The site on this target poses a mixed chemical problem. Greasy residues (Leu97, Ile100, Ile49) and the aromatic Trp36 sit close to charged ones (Asp96, Lys101, Glu53), and a loop running from Leu45 to Ser48 offers its backbone as well as its side chains. A binder has to cover the greasy parts while giving the polar and charged groups suitable partners.

The target is a DUF1810 domain-containing protein from Gammaproteobacteria: MNDKYDLSRFRNAQDICYHRVKAELSMGYKQSHWIWFVFPQLEGLGQSITAREYALSSLDEAACYLSDDLLGNRLKECCELLLAAKTNHLPDIMGDLDSIKVRSCVTLFNSLTKAEPIFQLILDKYFSGKPDPLTLNLLGQQTTRH

The binder is an 89-residue minibinder, which meets the site mainly through helices 2 and 3. The starting design: MSAFERFYARSQELQREIVRLIGANQQASNVNDGLPDLKVRGPSERVLRNYLEILEEFIRTNDNPEAREVAREMRALLLSFMRSWRRSQ

Predicted structure:
Amino acid sequence: MNDKYDLSRFRNAQDICYHRVKAELSMGYKQSHWIWFVFPQLEGLGQSITAREYALSSLDEAACYLSDDLLGNRLKECCELLLAAKTNHLPDIMGDLDSIKVRSCVTLFNSLTKAEPIFQLILDKYFSGKPDPLTLNLLGQQTTRH
Amino acid sequence: MSAFERFYARSQELQREIVRLIGANQQASNVNDGLPDLKVRGPSERVLRNYLEILEEFIRTNDNPEAREVAREMRALLLSFMRSWRRSQ
């Protein structure tokens, strides 16, 4: 079976720690290092080796990620846990810098054709409805190239 | 405390100063991410050089002179750690 994007890299990383991801988000306090492969960013934003390893290259890769039963369901579950949190201030859950990664991630998935509403709900709750402009700029570069 | 732990702790303090000076944005996030890389992957020539490149790019391109100076201090710490680490290999 051909994994065009090597999505198994996400499955492998998450299988080690996903129970902790759920526990920490349910408690409303992130305590461990998992942001890169649970809320992945579009390629071109992160510069670290880990950020680049788990970067999504395109809207097509993001669509494949969401269509993967395990990965797609986990991303939506994590978003549901964030929506259920008592606070409206995401840095209280995961800090200022990881909050940026969540905004970038949900902006990417919200840019898919017929995007699921949950991603805009995250933007509304935590980011005043405003997407990540760096992600949108990079996506514009990919779609307007001639 | 080990040399790596001392380096890591001081670098975290300086990274928080970067956030204080320029706020939470992608540039601050990139400077921060180099530290978890080292913790998760461990030091290696590839990981250490990548973090050095991140700091040098920040120093070259960030428009806040105080933040650039903090990043220069972070670079000095990294270079000192890299010298010690290379001797131990």
């Amino acid at each position: 079976m051909n994994d065009k994007y090597d999505l198994s890299r996400f499955r492998n990383a998450q299988d080690i720690c996903y129970h902790r991801v759920k526990a920490e988000l349910s408690m409303g306090y992130k305590q461990s290092h998992w942001i890169w492969f649970v809320f992945p960013q579009l390629e071109g934003l992160g510069q670290s080796i880990t950020a680049r390893e788990y970067a999504l290259s395109s809207l097509d890769e993001a669509a494949c990620y969401l269509s993967d039963d395990l990965l797609g369901n986990r991303l939506k579950e994590c978003c549901e846990l964030l929506l259920a949190a008592k606070t409206n201030h995401l840095p209280d859950i995961m800090g200022d810098l990881d909050s940026i990664k969540v905004r970038s991630c949900v902006t990417l998935f919200n840019s898919l054709t017929k995007a699921e509403p949950i991603f805009q709900l995250i933007l509304d709750k935590y980011f005043s409805g405003k997407p990540d402009p760096l992600t949108l700029n990079l996506l514009g570069q990919q779609t307007t190239r001639h | 405390m080990s040399a790596f732990e001392r380096f890591y702790a001081r670098s975290q303090e300086l990274q928080r100063e970067i956030v204080r000076l320029i706020g939470a944005n992608q540039q601050a996030s990139n400077v921060n991410d180099g530290l978890p890389d080292l913790k998760v992957r461990g030091p290696s020539e590839r990981v250490l050089r990548n973090y050095l490149e991140i700091l040098e790019e920040f120093i070259r391109t960030n428009d806040n002179p105080e933040a650039r100076e903090v990043a220069r201090e972070m670079r000095a710490l990294l270079l000192s750690f890299m010298r010690s680490w290379r001797r131990s290999q």

Every structure and every outcome described here was computed, not measured, and whether any of these designs really binds is unknown.

### Variant 1: S29K/R41G

Both changes were in helix 2 of the binder. Ser29 hydrogen-bonded to the target's Lys101. Arg41 packed on Ile49, hydrogen-bonded to Thr50 and formed a salt bridge with Glu53. Bearing the S29K/R41G substitutions, the binder was predicted to bind the target far less strongly, so the starting design stayed the best. The model gave no trustworthy placement for either new residue. Lys29 would put a positive charge near Lys101, a likely problem, but the pair of changes can't be separated here.

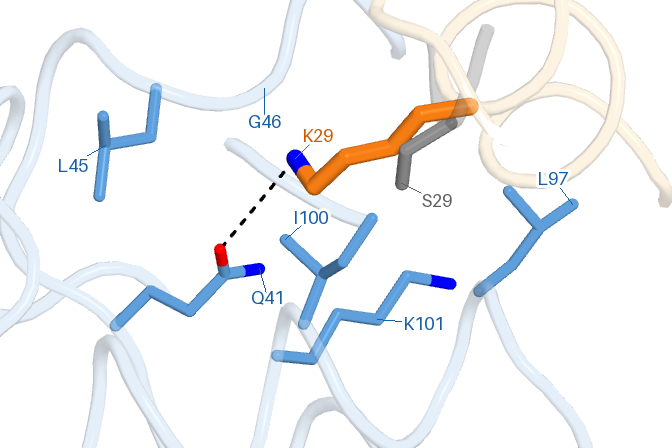
S29K in close-up, with the old side chain in gray, the new one in orange and target residues, including Lys101 and Ile100, in blue. Throughout, dashed lines are the polar contacts of just the one model drawn; a bond that most other predictions lack is treated as absent in the text.

### Variant 2: D33Q

Asp33, in helix 2, hydrogen-bonded to and packed on Trp36 of the target, and formed a salt bridge with Lys101. When D33Q was modeled, the complex with the target was strongly destabilized, and the change was dropped. Gln33 hydrogen-bonded to Ser48 and packed on Lys101, but Ser29 lost its hydrogen bond to Lys101. The likely reason is charge: neutral glutamine can't form a salt bridge with Lys101.

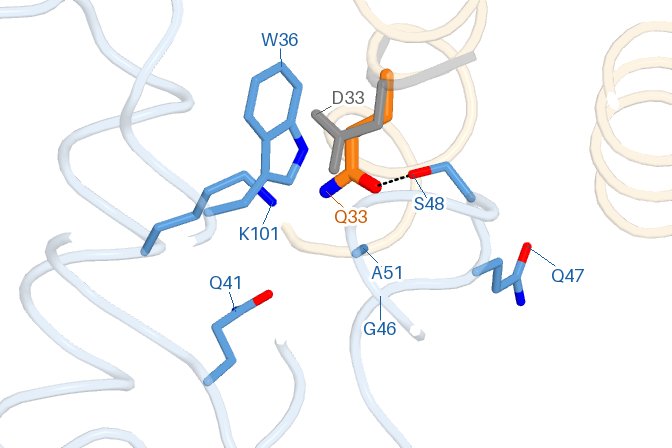
D33Q in close-up, with target residues Trp36, Ser48 and Lys101.

### Variant 3: R41S

This variant changed Arg41 alone, replacing a long, charged side chain that touched Ile49, Thr50 and Glu53 with a short, neutral one. R41S in the binder is expected to leave affinity for the target about the same, and the best design so far was kept. Ser41 made no steady contact with the target. The arginine's contacts, salt bridge included, therefore seem to contribute little to the predicted binding.

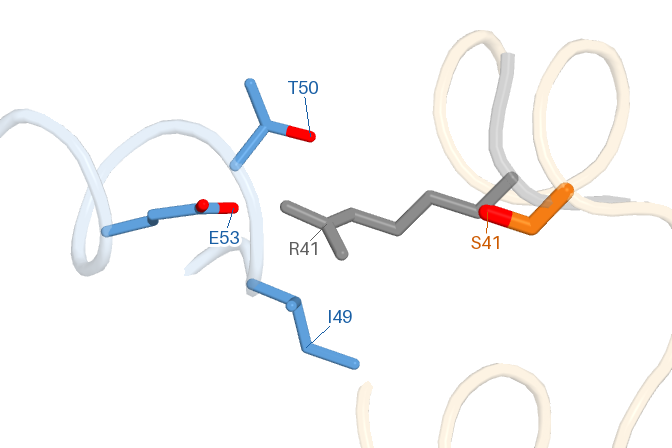
R41S in close-up, with target residues Ile49, Thr50 and Glu53.

### Variant 4: N25F

Asn25 sits in the loop before helix 2, only grazing the target's Leu97 and Ile100. The change brought in a large aromatic ring beside those greasy residues. Predicted binding strength for the N25F variant was far lower than for the best design so far, which stayed in place. The model couldn't place Phe25 with confidence, so the contacts don't explain the result. The ring's bulk may be the trouble.

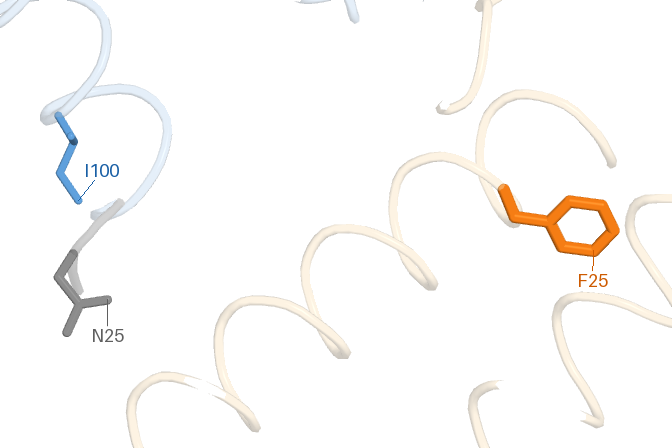
N25F in close-up beside the target's Ile100, with the variant laid onto the earlier design's pose.

### Variant 5: Q26E/V47L

Gln26, in helix 2, used its side chain to hydrogen-bond to Gln41 and to the backbone of Leu45, and packed on Leu45 and Leu134. Val47, in helix 3, packed on Ile49. The predicted outcome of Q26E/V47L for engagement of the target was a loss, and neither change was kept. Glu26 still packed on both leucines but lost both hydrogen bonds, while Leu47 still packed on Ile49. Asp33 also lost its hydrogen bond to Trp36. Glutamate's charge probably suits this spot less well than a neutral amide, though the paired change leaves some doubt.

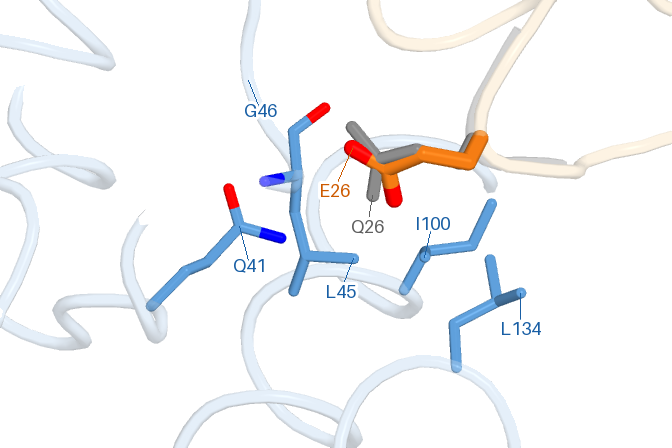
Q26E in close-up, with target residues Gln41, Leu45 and Leu134.

### Variant 6: D33G/V47A

Here Asp33, the partner of Trp36 and Lys101, lost its side chain entirely, and Val47, which packed on Ile49, was trimmed to alanine. Affinity of the binder for the target following D33G/V47A was predicted to fall steeply against the best design so far, which was retained. Gly33 only grazed Ser48, and Ala47 only grazed Ile49. Gln26 and Asn30 each lost a hydrogen bond too. Losing the negative charge opposite Lys101 probably hurt, but the smaller residue at 47 may have added to it.

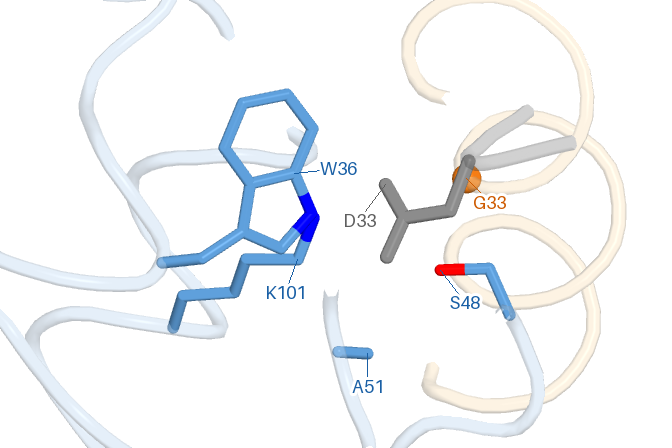
D33G in close-up, with target residues Trp36, Ser48 and Lys101.

### Variant 7: N30D

Asn30, in helix 2, faced the target's loop. Its side chain hydrogen-bonded to the backbone of Leu45 and Gln47, and it packed on Gly46 and Gln47. Bearing the N30D substitution, the binder was predicted to bind the target less strongly, and the change was set aside. Asp30 kept its contacts with Gln47 but lost those with Leu45 and Gly46. Gln26 and Asn50 also lost hydrogen bonds. A negative charge seems a poorer match for this loop than a neutral amide.

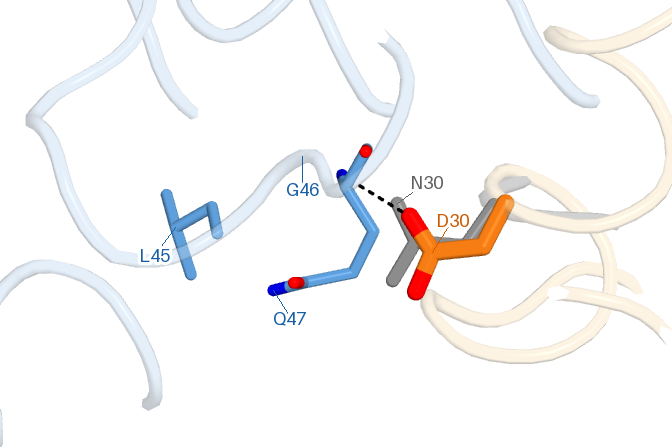
N30D in close-up, with target residues Leu45, Gly46 and Gln47.

### Variant 8: A24D/E53Q

Ala24, in the loop before helix 2, packed on the target's Asp96. The binder's own Glu53, in helix 3, had no steady contact with the target. When A24D/E53Q was modeled, the complex with the target was severely destabilized, and the best design so far stood. Asp24 still packed on Asp96, while Gln53 touched nothing, as before. Two negative charges side by side should repel, which probably accounts for much of the loss.

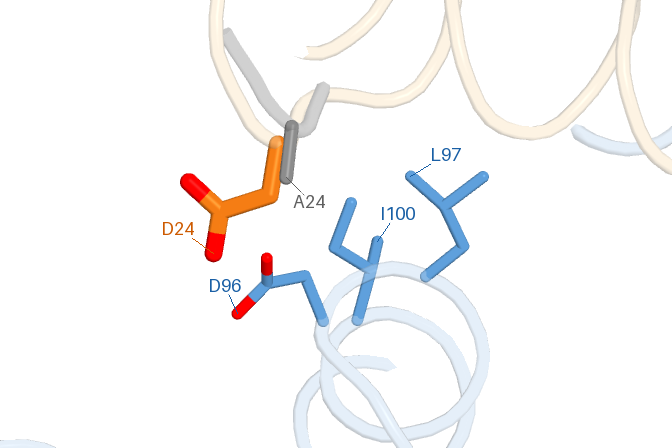
A24D in close-up, with target residues Asp96, Leu97 and Ile100.

### Variant 9: Q15M/Y51H

Gln15, in helix 1, only grazed the target's Leu97, and Tyr51, in helix 3, had no steady contact with it. Q15M/Y51H in the binder is expected to raise affinity for the target, and the variant became the best design so far. Met15 and His51 touched the target no more than the old residues had. Nearby, Asp33 gained contacts with Ser48, and Val40 began to pack on Trp36. The direct contacts don't explain the gain, and neither change can be given the credit alone.

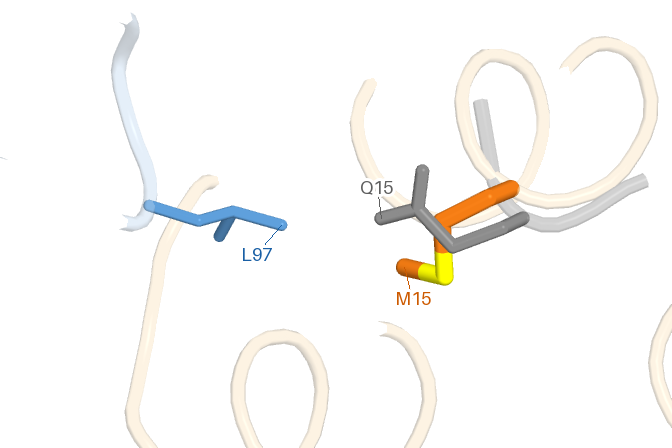
Q15M in close-up, with the target's Leu97.

### Variant 10: S29R/R46Y

This variant returned to Ser29, the hydrogen-bond partner of Lys101, and also changed Arg46, which packed on Ile49 from helix 3. Predicted binding strength for the S29R/R46Y variant was far lower than for the best design so far, and both changes were dropped. Arg29 hydrogen-bonded to Gln41 and Ser104 and packed on Ile100 and Lys101, and Tyr46 still packed on Ile49. Gln26, Asn30 and Asp33 each lost a contact. Another positive charge against Lys101 is a plausible cause, though the pairing leaves this open.

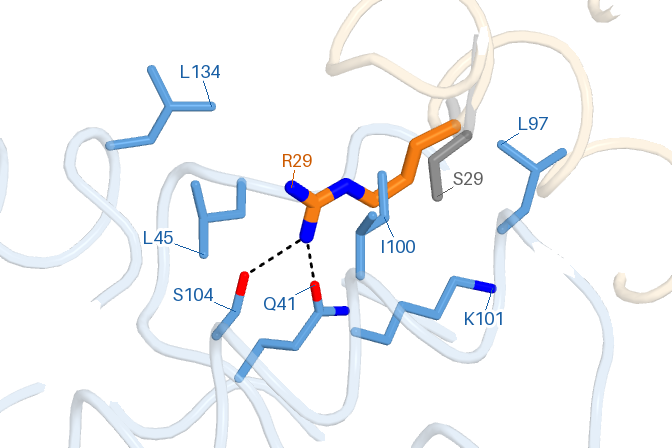
S29R in close-up, with target residues Gln41, Ile100, Lys101 and Ser104.

### Variant 11: N30D

The same change at Asn30 was now tried on the improved background, where Asn30 still held the backbone of Leu45 and Gln47. The predicted outcome of N30D for engagement of the target was again a loss, and asparagine stayed. Asp30 once more kept Gln47 and gave up Leu45 and Gly46, and Gln26 lost its hydrogen bond to Gln41. The repeat strengthens the inference that a neutral amide fits better here than a charged group.

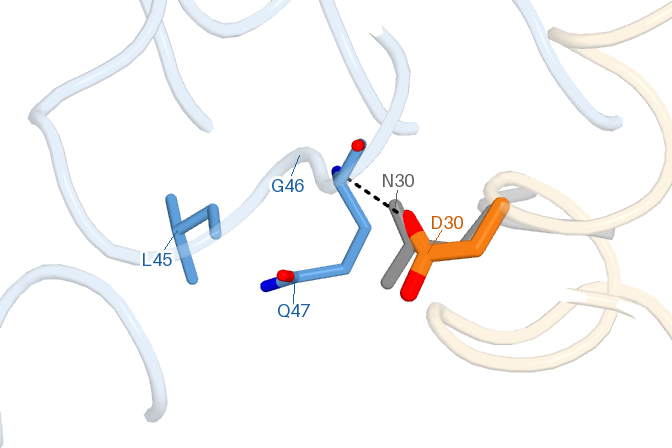
N30D in close-up on the newer background, with target residues Leu45, Gly46 and Gln47.

### Variant 12: A28K

Ala28, a small residue in helix 2, lightly touched the target's Leu97. Affinity of the binder for the target following A28K was predicted to drop sharply against the best design so far, which was kept. Lys28 had no steady contact. Around it, Ala24 no longer packed on Asp96 and Gln26 lost both its hydrogen bonds, while Asp33 gained some to the loop's backbone. A long, charged side chain is probably a poor replacement for a small one beside greasy Leu97.

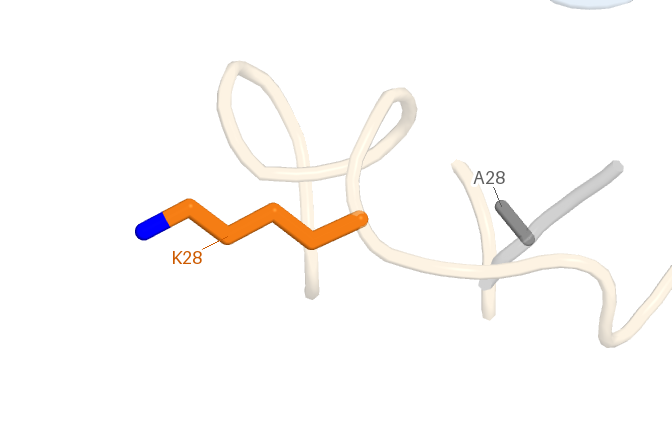
A28K in close-up, with the old binder laid onto the new pose and no target residue close enough to be drawn.

### Variant 13: P36L

Pro36, in helix 2, packed on His33 and Trp36 of the target. Bearing the P36L substitution, the binder was predicted to bind the target more strongly, and this variant became the best design so far. Leu36 packed on the same two residues, while Asp33 lost its contacts with Ser48 and Val40 its packing on His33. Since the contacts hardly account for the gain, it may come from the helix itself, which leucine generally suits better than proline.

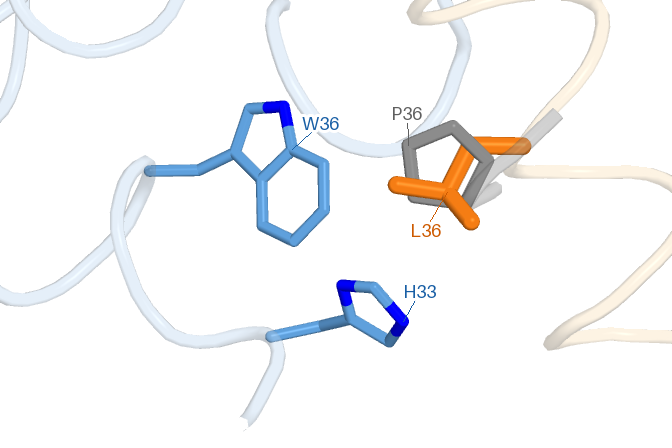
P36L in close-up, with target residues His33 and Trp36.

### Variant 14: E57L

Glu57, in helix 3, sat at the edge of the interface and only brushed Gln47 of the target. When E57L was modeled, the complex with the target was essentially unaffected, so the change was not carried forward. Leu57 brushed Gln47 just as lightly, and Val40 regained its packing on His33. With so little contact before or after, a small effect is unsurprising.

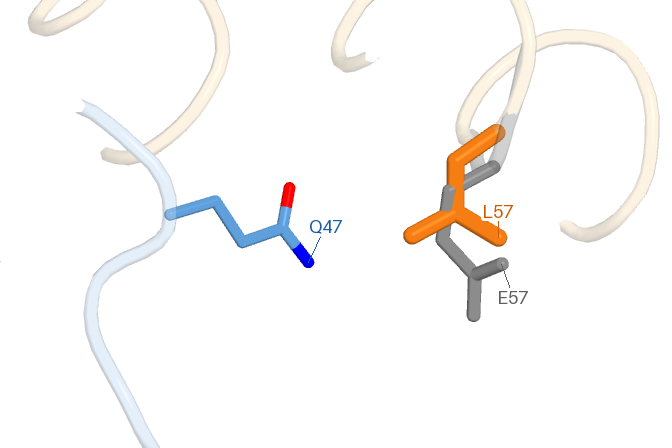
E57L in close-up, with the target's Gln47.

### Variant 15: R41N/V47W

Arg41 still reached Ile49, Thr50 and Glu53, and Val47 still packed on Ile49. This variant shortened the first and greatly enlarged the second. R41N/V47W in the binder is expected to leave affinity for the target about the same, and the best design so far remained. Asn41 only grazed Thr50, while Trp47 packed on Ile49. Either both changes matter little or their effects cancel.

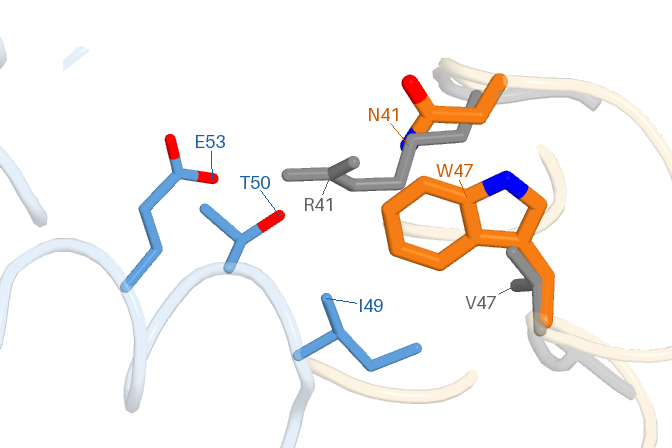
R41N and V47W in close-up, with target residues Ile49, Thr50 and Glu53.

### Variant 16: D37P

Asp37, in helix 2, used its side chain to hydrogen-bond to the backbone of Ile49 and Thr50, and to Thr50's side chain. Predicted binding strength for the D37P variant was lower than for the best design so far, and aspartate was kept. Pro37 only grazed Thr50. Arg41 lost its salt bridge with Glu53, and Val47 its packing on Ile49. Proline's side chain has no polar group to replace those hydrogen bonds.

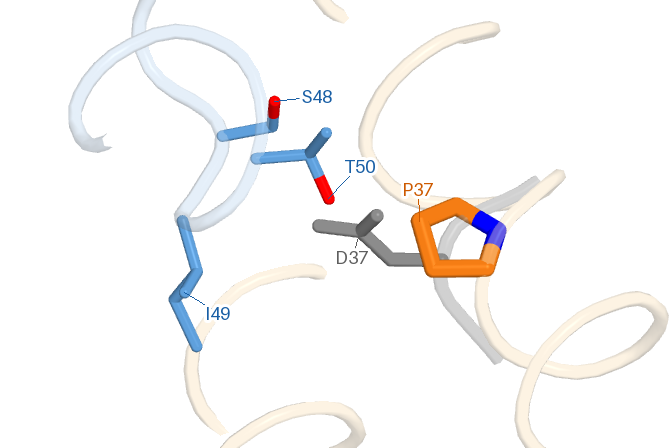
D37P in close-up, with target residues Ser48, Ile49 and Thr50.

### Variant 17: L36Q/R41K

Leu36 packed on His33 and Trp36, and Arg41 held Ile49, Thr50 and Glu53. The predicted outcome of L36Q/R41K for engagement of the target was little or no change, and neither was adopted. Gln36 kept the packing and added a hydrogen bond to His33. Lys41 kept the packing on Ile49 and the salt bridge with Glu53, but lost the hydrogen bond to Thr50. Position 36 apparently doesn't demand a greasy side chain.

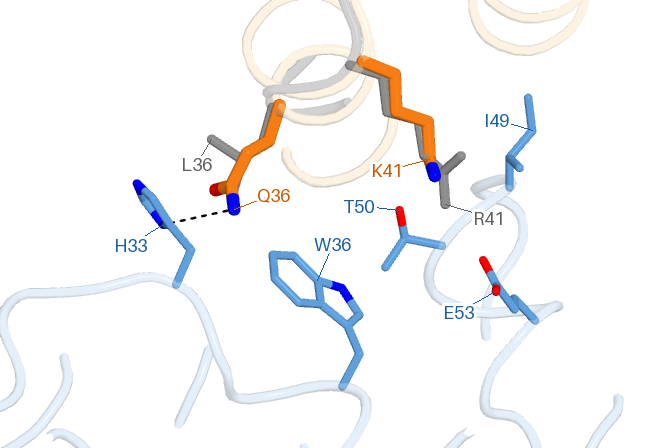
R41K and L36Q in close-up, with target residues His33, Trp36, Ile49 and Glu53.

### Variant 18: D33E/N50L

Asp33 again paired with Trp36 and Lys101. Asn50, in helix 3, hydrogen-bonded through its side chain to the backbone of Gln47 and Ile49, and packed on Ser48 and Ile49. Affinity of the binder for the target following D33E/N50L was predicted to decrease greatly against the best design so far, which was left unchanged. Glu33 kept its predecessor's contacts. Leu50 still packed but, having no polar group, lost the hydrogen bonds, and Ser29 lost its own to Lys101. Leucine at 50 is the likelier culprit, though the longer acid at 33 isn't cleared.

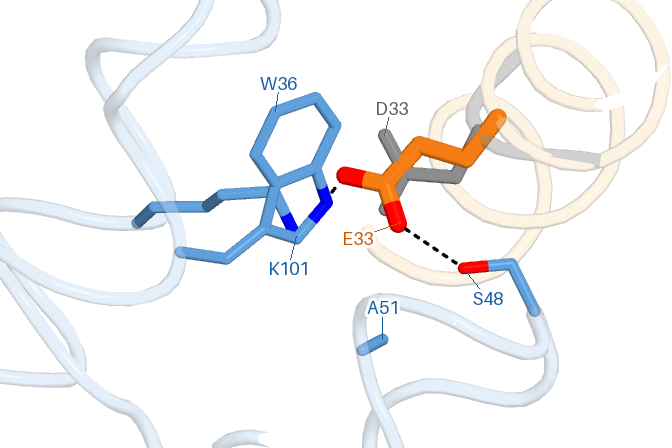
D33E in close-up, with target residues Trp36, Ser48 and Lys101.

### The final design and what this target wants

The overall best design carries Q15M, Y51H and P36L, and its predicted binding is far stronger than the starting design's: MSAFERFYARSQELMREIVRLIGANQQASNVNDGLLDLKVRGPSERVLRNHLEILEEFIRTNDNPEAREVAREMRALLLSFMRSWRRSQ

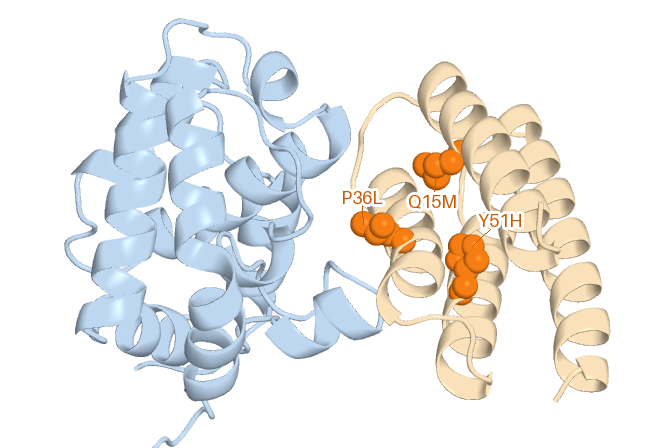
The whole final complex, with the target in pale blue, the binder in pale orange and the side chains that differ from the start as orange spheres.

The predictions favor a binder whose helix 2 carries most of the polar work. Position 33 wants a negative charge facing Lys101 and Trp36. Aspartate is the safe choice, since glutamate was tried only alongside another change. Position 30 wants the neutral amide of asparagine against the Leu45 to Gln47 loop, the best-supported lesson here because aspartate lost twice on its own. Glutamine at 26 and asparagine at 50 appear to do similar work, with less certainty because their replacements came in pairs. Aspartate at 37 should stay to hold Ile49 and Thr50.

Near Lys101, position 29 seems to want a small, polar serine, and added positive charge is best avoided. Near Asp96, position 24 should stay free of negative charge. Positions 25 and 28 are also sensitive: the predictions disfavor a bulky ring at the first and a lysine at the second.

Other positions leave more room. At 36, leucine was favored over proline, and glutamine may serve as well. Arginine at 41 looks replaceable despite its many contacts, and 57 tolerates leucine. Position 47 packs on Ile49 and may accept even tryptophan. The gain from Q15M/Y51H shows that changes with little or no direct contact can still matter in the predictions, for reasons the contacts don't reveal.